Mutational analysis of a nanobody designed against Paenibacillus acylphosphatase

Target, acylphosphatase from Paenibacillus: MVRKQIVFSGRVQNVGFRLEIYTIAERMKLTGRVQNLNDGSVEVEVQGEEQRISFLVHCMKSLKRASVKKVTMSDLPLNESEKDFTIVK

Starting nanobody (VHH): QVQLVESGGGLVQAGGSLRLSCAASGRTSSIYTTGWFRQAPGKEREIVGAINFRENIEYYADSVRGRVTISRDYAQNTVYLQMNSLKPEDTAVYYCAAGVRPPYYVTITASQYDYWGQGTQVTVSS

In silico complex, binder last:
């Protein structure tokens, strides 16, 4: 069980990117949140099993309708009360 | 076989900046991941940050997040660690390491790195 901050940079806004992240996170039983940032990137805080988080990143890098140029990751403290995954507007 | 040489260490006052270099030679085309580690006296070696060149994925430890950046110069086979807003607790020997296995992601585990430099001392005075 780990929690990570992940920032996806590139052409990643307005291409269904956050919805795809949400869909994969729900399928993989990951909790957290995703939002667009003002600089055009997408930020994810995601919690769960590390291999599943790695799979999510792989899927998003492969998404044909987007162009991920860079991924930046950092560890976060666990949020033991977190039960779902949400899209933040 | 890969050889790594760190440079750029030294004495700096708190709040200052340093740029460390990791020059690679030998079979450098086999390198997938470069990691920066540090070890302070009496402490275990810890990850500072890492970069996977092929996937363009970066990792930074929480203790340095926002204060360090990893970059590279392809032409010179050199990876840099830019450190800003240095604190006395950043005092350590800094090591660069190279992984030649093709991971999906960066690795933060020291035992996953195949080659290591000899280290460069960074000392941050108050």
């Amino acid at each position: 069980m780990v929690r990570k901050q992940i920032v996806f940079s590139g052409r990643v806004q307005n291409v269904g990117f956050r919805l795809e992240i949400y869909t994969i996170a729900e399928r993989m039983k990951l909790t957290g949140r995703v939002q667009n940032l003002n600089d055009g990137s997408v930020e994810v805080e995601v919690q769960g099993e590390e291999q599943r988080i790695s799979f999510l990143v792989h899927c998003m890098k492969s998404l044909k309708r987007a162009s991920v140029k860079k991924v930046t990751m950092s560890d976060l403290p666990l949020n033991e009360s977190e039960k779902d995954f949400t899209i933040v507007k | 076989q890969v050889q790594l040489v760190e440079s750029g260490g030294g004495l700096v006052q708190a709040g200052g900046s340093l740029r460390l270099s990791c020059a690679a030679s030998g079979r450098t085309s086999s390198i997938y991941t470069t990691g920066w580690f540090r070890q302070a006296p009496g402490k275990e070696r810890e990850i500072v940050g890492a970069i996977n060149f092929r996937e363009n994925i970066e990792y930074y430890a929480d203790s340095v997040r926002g204060r360090v950046t990893i970059s590279r110069d392809y032409a010179q086979n050199t990876v840099y660690l830019q450190m800003n807003s240095l604190k006395p607790e950043d005092t350590a020997v800094y090591y660069c390491a190279a992984g030649v296995r093709p991971p999906y992601y960066v690795t933060i585990t020291a035992s996953q790195y195949d080659y290591w430099g000899q280290g460069t001392q960074v000392t941050v005075s108050s």

The target site comprises strand residues K4, Q5 and K69 to D75, loop residue L76, and helical residues E50, Q51, I53, S54, V57, H58 and K61. Numbering is sequential along each chain and follows no antibody scheme. All structures and outcomes described here are computed predictions, and none has been tested by experiment. Each step mutates the baseline, meaning the best nanobody so far, and mutations are carried forward only where stated.

Step 1. E55D shortens an acidic side chain in CDR2 by one methylene group. The starting nanobody cannot be placed reliably on the target, so E55 has no assignable partners. The mutant looks like a step backward in predicted binding. Its placement is also uncertain, leaving no structural explanation.

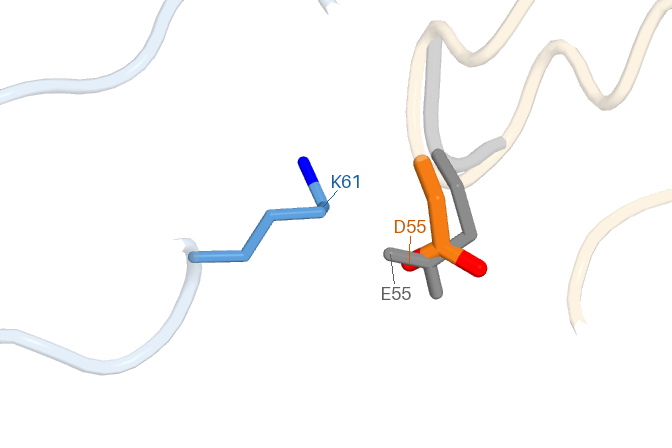
E55D is shown near target K61, with the old side chain in gray, the new one in orange and target residues in blue. Each close-up shows one of several predicted models, with close polar atoms joined by dashes; some don't hold up in repeat predictions, and the text doesn't count them.

Step 2. E55K reverses the charge at the same position. It yields a binder predicted to grip the target less firmly than the baseline. No dependable binding mode emerges, so the loss cannot be traced to a particular charge pair.

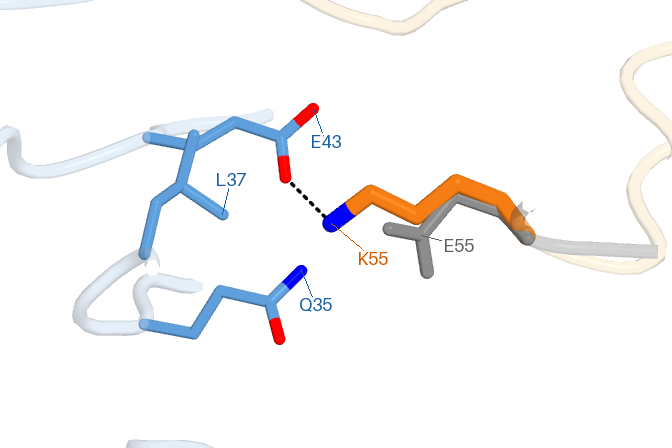
E55K is shown with target Q35, L37 and E43, with the old binder superposed on the new pose.

Step 3. I57W replaces a branched aliphatic CDR2 residue, whose contacts are undefined, with a bulky indole. As a variant of the baseline, it is a weaker predicted binder. The complex remains too uncertain to show why.

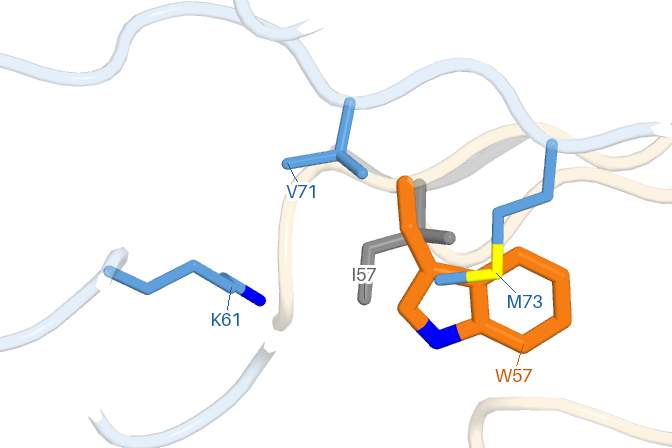
I57W is shown with target K61, V71 and M73.

Step 4. E58N exchanges another CDR2 glutamate, also without assignable partners, for a shorter, neutral amide. The prediction is that this probably impairs binding. Again, there are no trustworthy contacts to interpret.

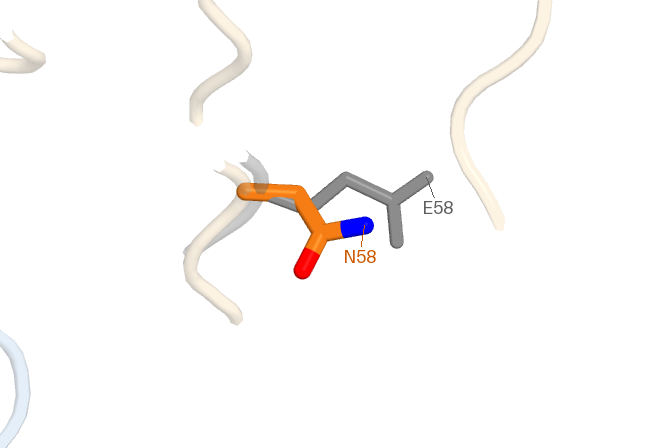
E58N is shown with the old binder superposed on the new pose.

Step 5. I57Y puts a phenol ring in place of the isoleucine, still in the starting nanobody. In the model, this mutant looks like a setback. Its orientation is unresolved, and the only lesson is that neither aromatic replacement helps in this background.

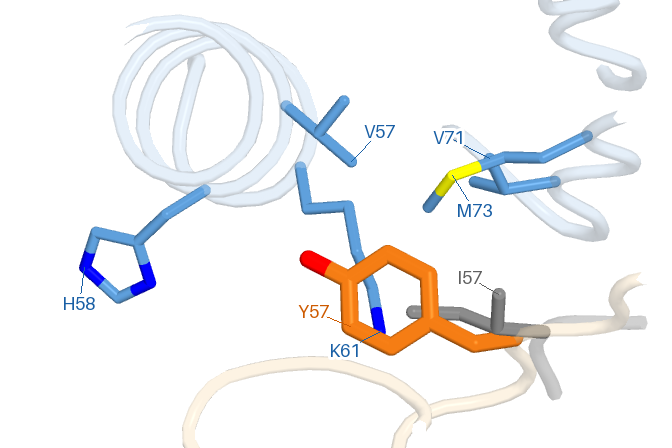
I57Y is shown with target V57, H58, K61, V71 and M73.

Step 6. Y104I and Y105S remove two adjacent aromatic rings from CDR3, neither with defined contacts. Together they yield a binder predicted to hold the target more firmly, and it becomes the baseline. The nanobody now adopts a defined pose, with CDR2 pairing backbone to backbone with target V71 and M73. Neither I104 nor S105 contacts the target consistently. The tyrosines may have obstructed this arrangement, but the two mutations cannot be credited separately.

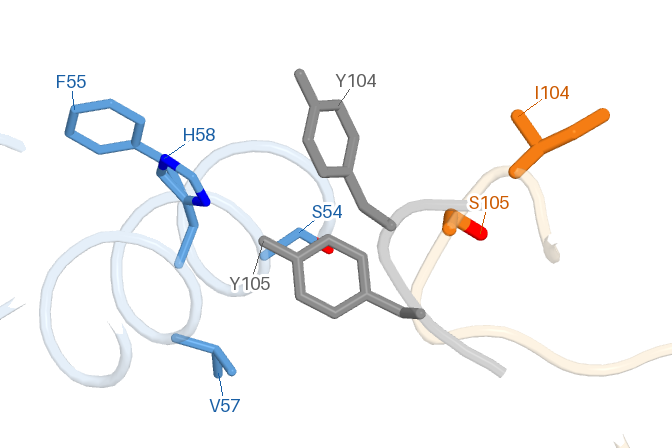
Y104I and Y105S are shown with target S54, F55, V57 and H58.

Step 7. E55A and E58Y remove two negative charges from CDR2. In the baseline, E55 forms a salt bridge and a backbone hydrogen bond with target K61. E58 lies against target K70 and T72, forms a salt bridge with K70, and pairs through its backbone with V71 and M73. The double variant is a far weaker predicted binder and has no reliable pose. Losing both acidic partners of the lysines is a plausible cause, although the bulk of the tyrosine could contribute.

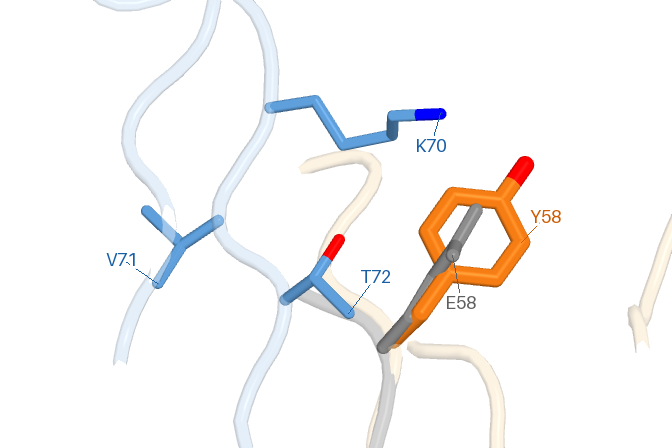
E58Y is shown with target K70, V71 and T72, with the variant superposed on the earlier pose.

Step 8. E58N is now applied to the baseline from step 6, where the glutamate side chain meets target K70 and T72. According to the model, it probably impairs binding severely. The defined pose disappears. Asparagine can make the same backbone bonds in principle, which suggests that the length or charge of glutamate helps hold the pairing in place.

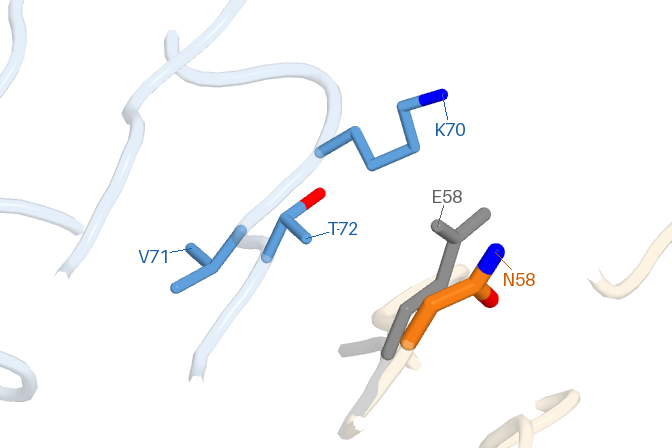
E58N is shown with target K70, V71 and T72, with the variant superposed on the earlier pose.

Step 9. N56Q lengthens a CDR2 amide, and Y59L replaces a nearby phenol with an aliphatic group. N56 hydrogen bonds to the backbone of target K69 and pairs with V71, while Y59 rests on target M73 and D75 and hydrogen bonds to D75. The double mutant looks like a large step backward in computed binding, and can no longer be placed with confidence. Both side-chain hydrogen bonds may be lost, but the share of each mutation is unknown.

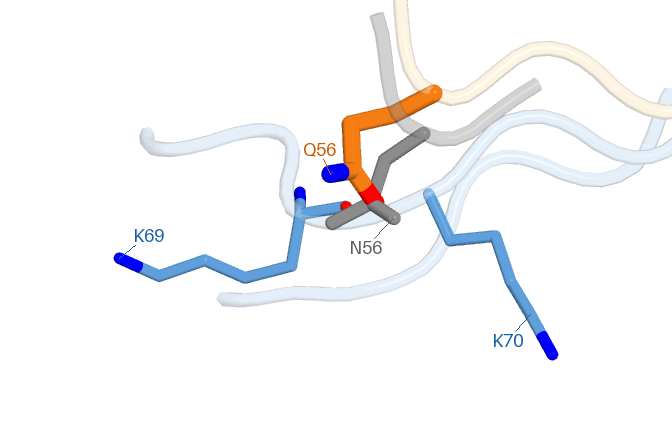
N56Q is shown with target K69 and K70.

Step 10. E58L puts a hydrophobic side chain where glutamate touches target K70 and T72. It yields a binder expected to grip less firmly than the baseline. L58 keeps the backbone pairing and the packing against K70, but loses the salt bridge and the T72 contact. Binder E55 also loses its salt bridge to target K61, while binder V106 gains contact with target K4 and S54. Leucine seems to reproduce part of glutamate's packing without replacing its polar contribution.

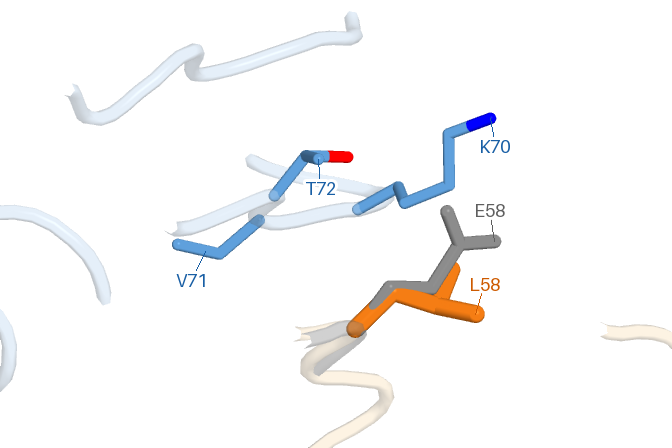
E58L is shown with target K70, V71 and T72.

Step 11. F53L reduces the size of a hydrophobic CDR2 residue that has no persistent target contact. This variant is a stronger predicted binder and becomes the baseline. L53 does not engage the target steadily either, although binder V106 gains packing against target S54. The effect may be indirect, through loop conformation, and the contacts do not establish its cause.

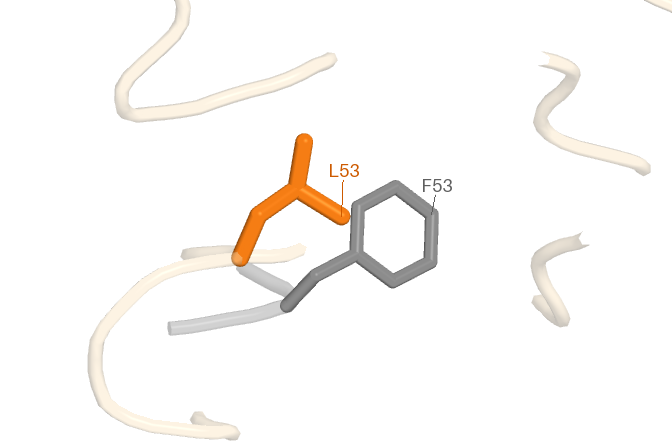
F53L is shown, with no target residue near enough to draw.

Step 12. V106T swaps a methyl for a hydroxyl in CDR3. V106 sits among target K4, E50, I53, S54 and M73, and its backbone hydrogen bonds to K4. The mutation probably makes no real difference to predicted binding, and valine is retained. T106 gives up packing against K4, E50 and I53 but hydrogen bonds to E50, as does the backbone of binder T107. The polar gains appear to offset the lost packing.

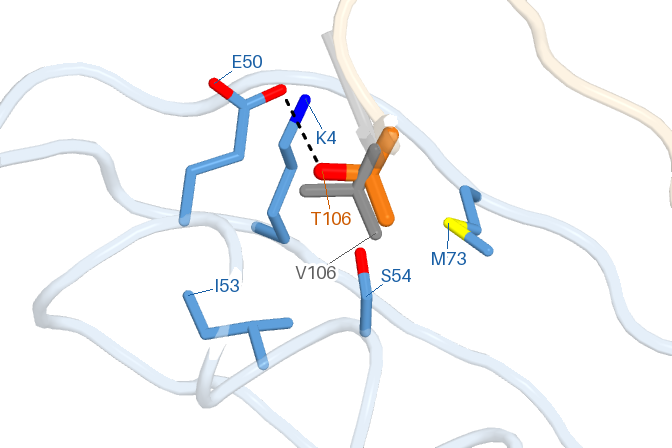
V106T is shown with target K4, E50, I53, S54 and M73.

Step 13. Y59M substitutes a flexible thioether for a ring that, in this baseline, contacts only target M73. The computed result looks essentially neutral, and tyrosine stays. M59 also lies against M73, suggesting that either side chain can supply this nonpolar contact.

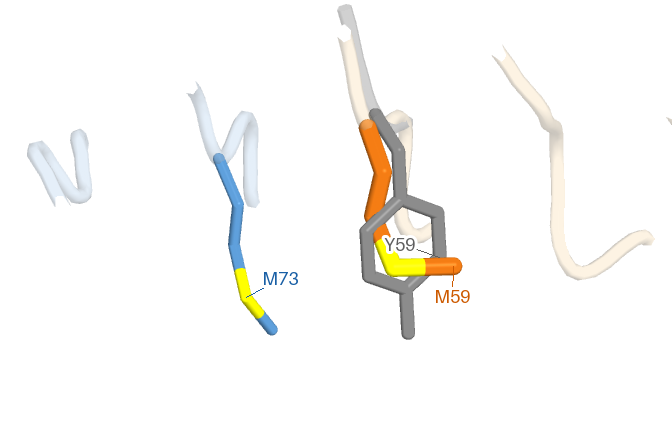
Y59M is shown with target M73.

Step 14. S105G removes a CDR3 side chain that now hydrogen bonds to target E50. The resulting binder is predicted to hold the target less firmly. G105 makes no lasting contact, and binder E55, V106 and T107 lose interactions with target K61, S54 and E50, respectively. Beyond removing a hydrogen bond, glycine may make the loop too flexible to keep its neighbors in position.

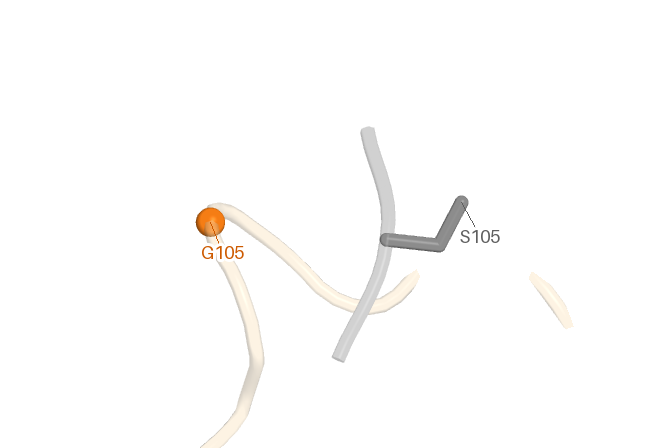
S105G is shown with the old binder superposed on the new pose.

Step 15. S105M replaces the same serine, and its hydroxyl partner for target E50, with a long nonpolar side chain. As a variant of the baseline, it is a far stronger predicted binder and is carried forward. M105 packs against target K4, S54, V57 and M73, and binder E55 gains a hydrogen bond to target H58. Binder V106 loses contact with target S54 and M73, as does binder R65 with target S74. Methionine likely fills a partly hydrophobic recess between helix and sheet, outweighing those losses. Serine and glycine would be too small for it, and the original tyrosine perhaps too rigid.

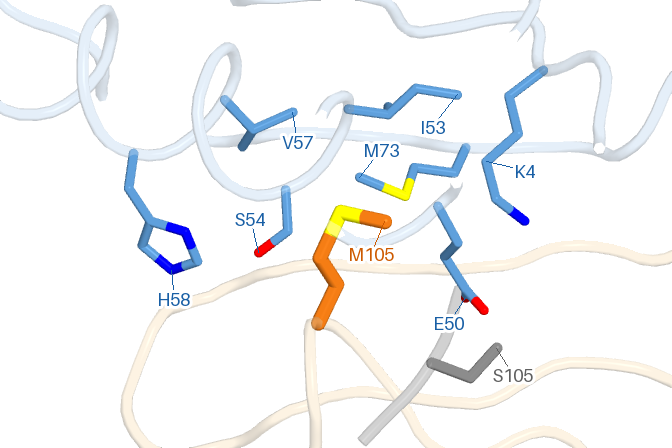
S105M is shown with target K4, E50, I53, S54, V57, H58 and M73, with the old binder superposed on the new pose.

Step 16. I57T places a smaller, polar residue where isoleucine covers target V71 and M73. The mutant looks like a major setback for predicted affinity. T57 reaches only V71. Binder E55 loses its hydrogen bonds to target H58 and K61, and M105 loses contact with target K4. Salt bridges to target K61 and K70 return without compensating, which suggests that well-fitted hydrophobic packing at position 57 matters more than these charge pairs.

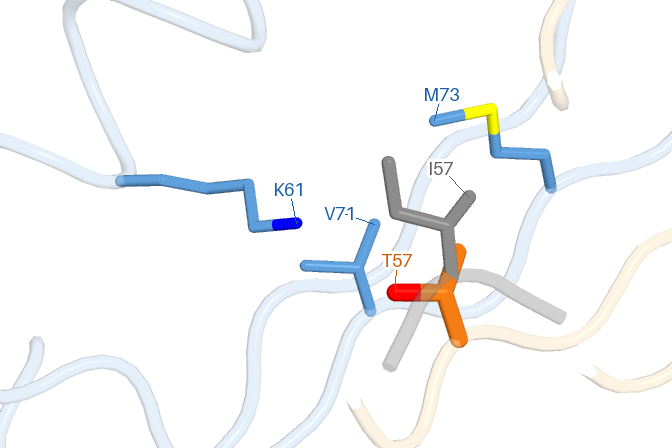
I57T is shown with target K61, V71 and M73.

Step 17. N56Y introduces a ring in place of the amide that hydrogen bonds to the backbone of target K69. The model indicates that it probably weakens binding. Y56 preserves the backbone pairing with target V71 but loses the K69 bond, while binder E58 regains its salt bridge to target K70. The short amide appears better suited to reaching the target backbone.

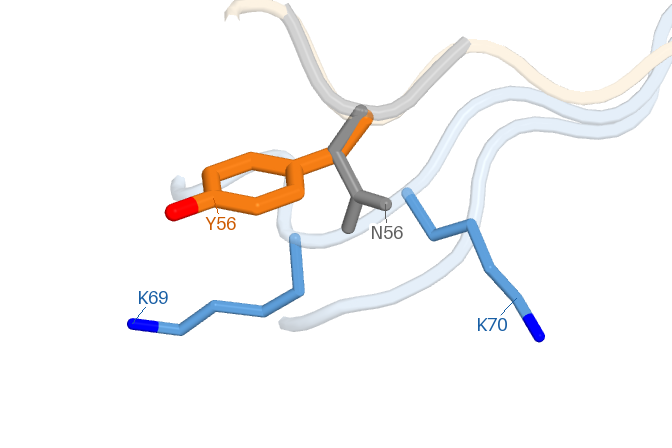
N56Y is shown with target K69 and K70.

Step 18. E55Q removes a charge with little change in shape. E55 packs against and hydrogen bonds to target H58, and its backbone bonds to target K61. In predicted binding, the mutant looks like a step backward. Q55 keeps only the K61 bond, and binder M105 loses contact with target K4, although the backbone of binder I104 gains a bond to H58. The carboxylate is probably the better partner for this histidine and lysine patch.

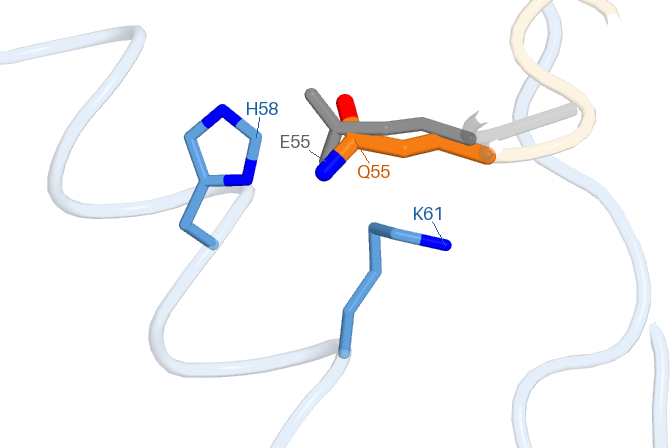
E55Q is shown with target H58 and K61.

The best design is the baseline from step 15, which carries F53L, Y104I and Y105M relative to the start. It has a confidently modelled interface and is predicted to bind far better than the starting nanobody.

Final sequence: QVQLVESGGGLVQAGGSLRLSCAASGRTSSIYTTGWFRQAPGKEREIVGAINLRENIEYYADSVRGRVTISRDYAQNTVYLQMNSLKPEDTAVYYCAAGVRPPIMVTITASQYDYWGQGTQVTVSS

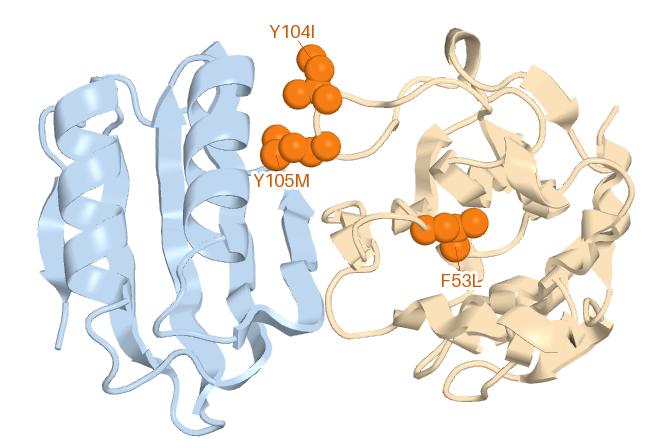
The final complex is shown with the target in pale blue, the binder in pale orange and side chains that differ from the start as orange spheres.

The predictions favor a binder that pairs with the target strand at V71 and M73 through the backbones of N56, E58 and framework Y60, with framework R65 adding a hydrogen bond to target Q5. Along this segment they favor glutamate at 55 facing target H58 and K61, a short amide at 56 for the K69 backbone, and isoleucine at 57 over V71 and M73. Glutamate is preferred at 58 beside target K70, although its salt bridge is absent from the final model. Position 59 accepts tyrosine or methionine against target M73, and tyrosine can also bond to D75.

In CDR3, the predictions favor a long, flexible, nonpolar side chain at 105 that reaches target V57 and M73, while 106 tolerates valine or threonine, at least alongside S105. They disfavor glycine at 105, the tyrosine pair at 104 and 105, a ring at 56, a small polar residue at 57 (or, in the starting background, an aromatic one), and removal of either glutamate at 55 or 58.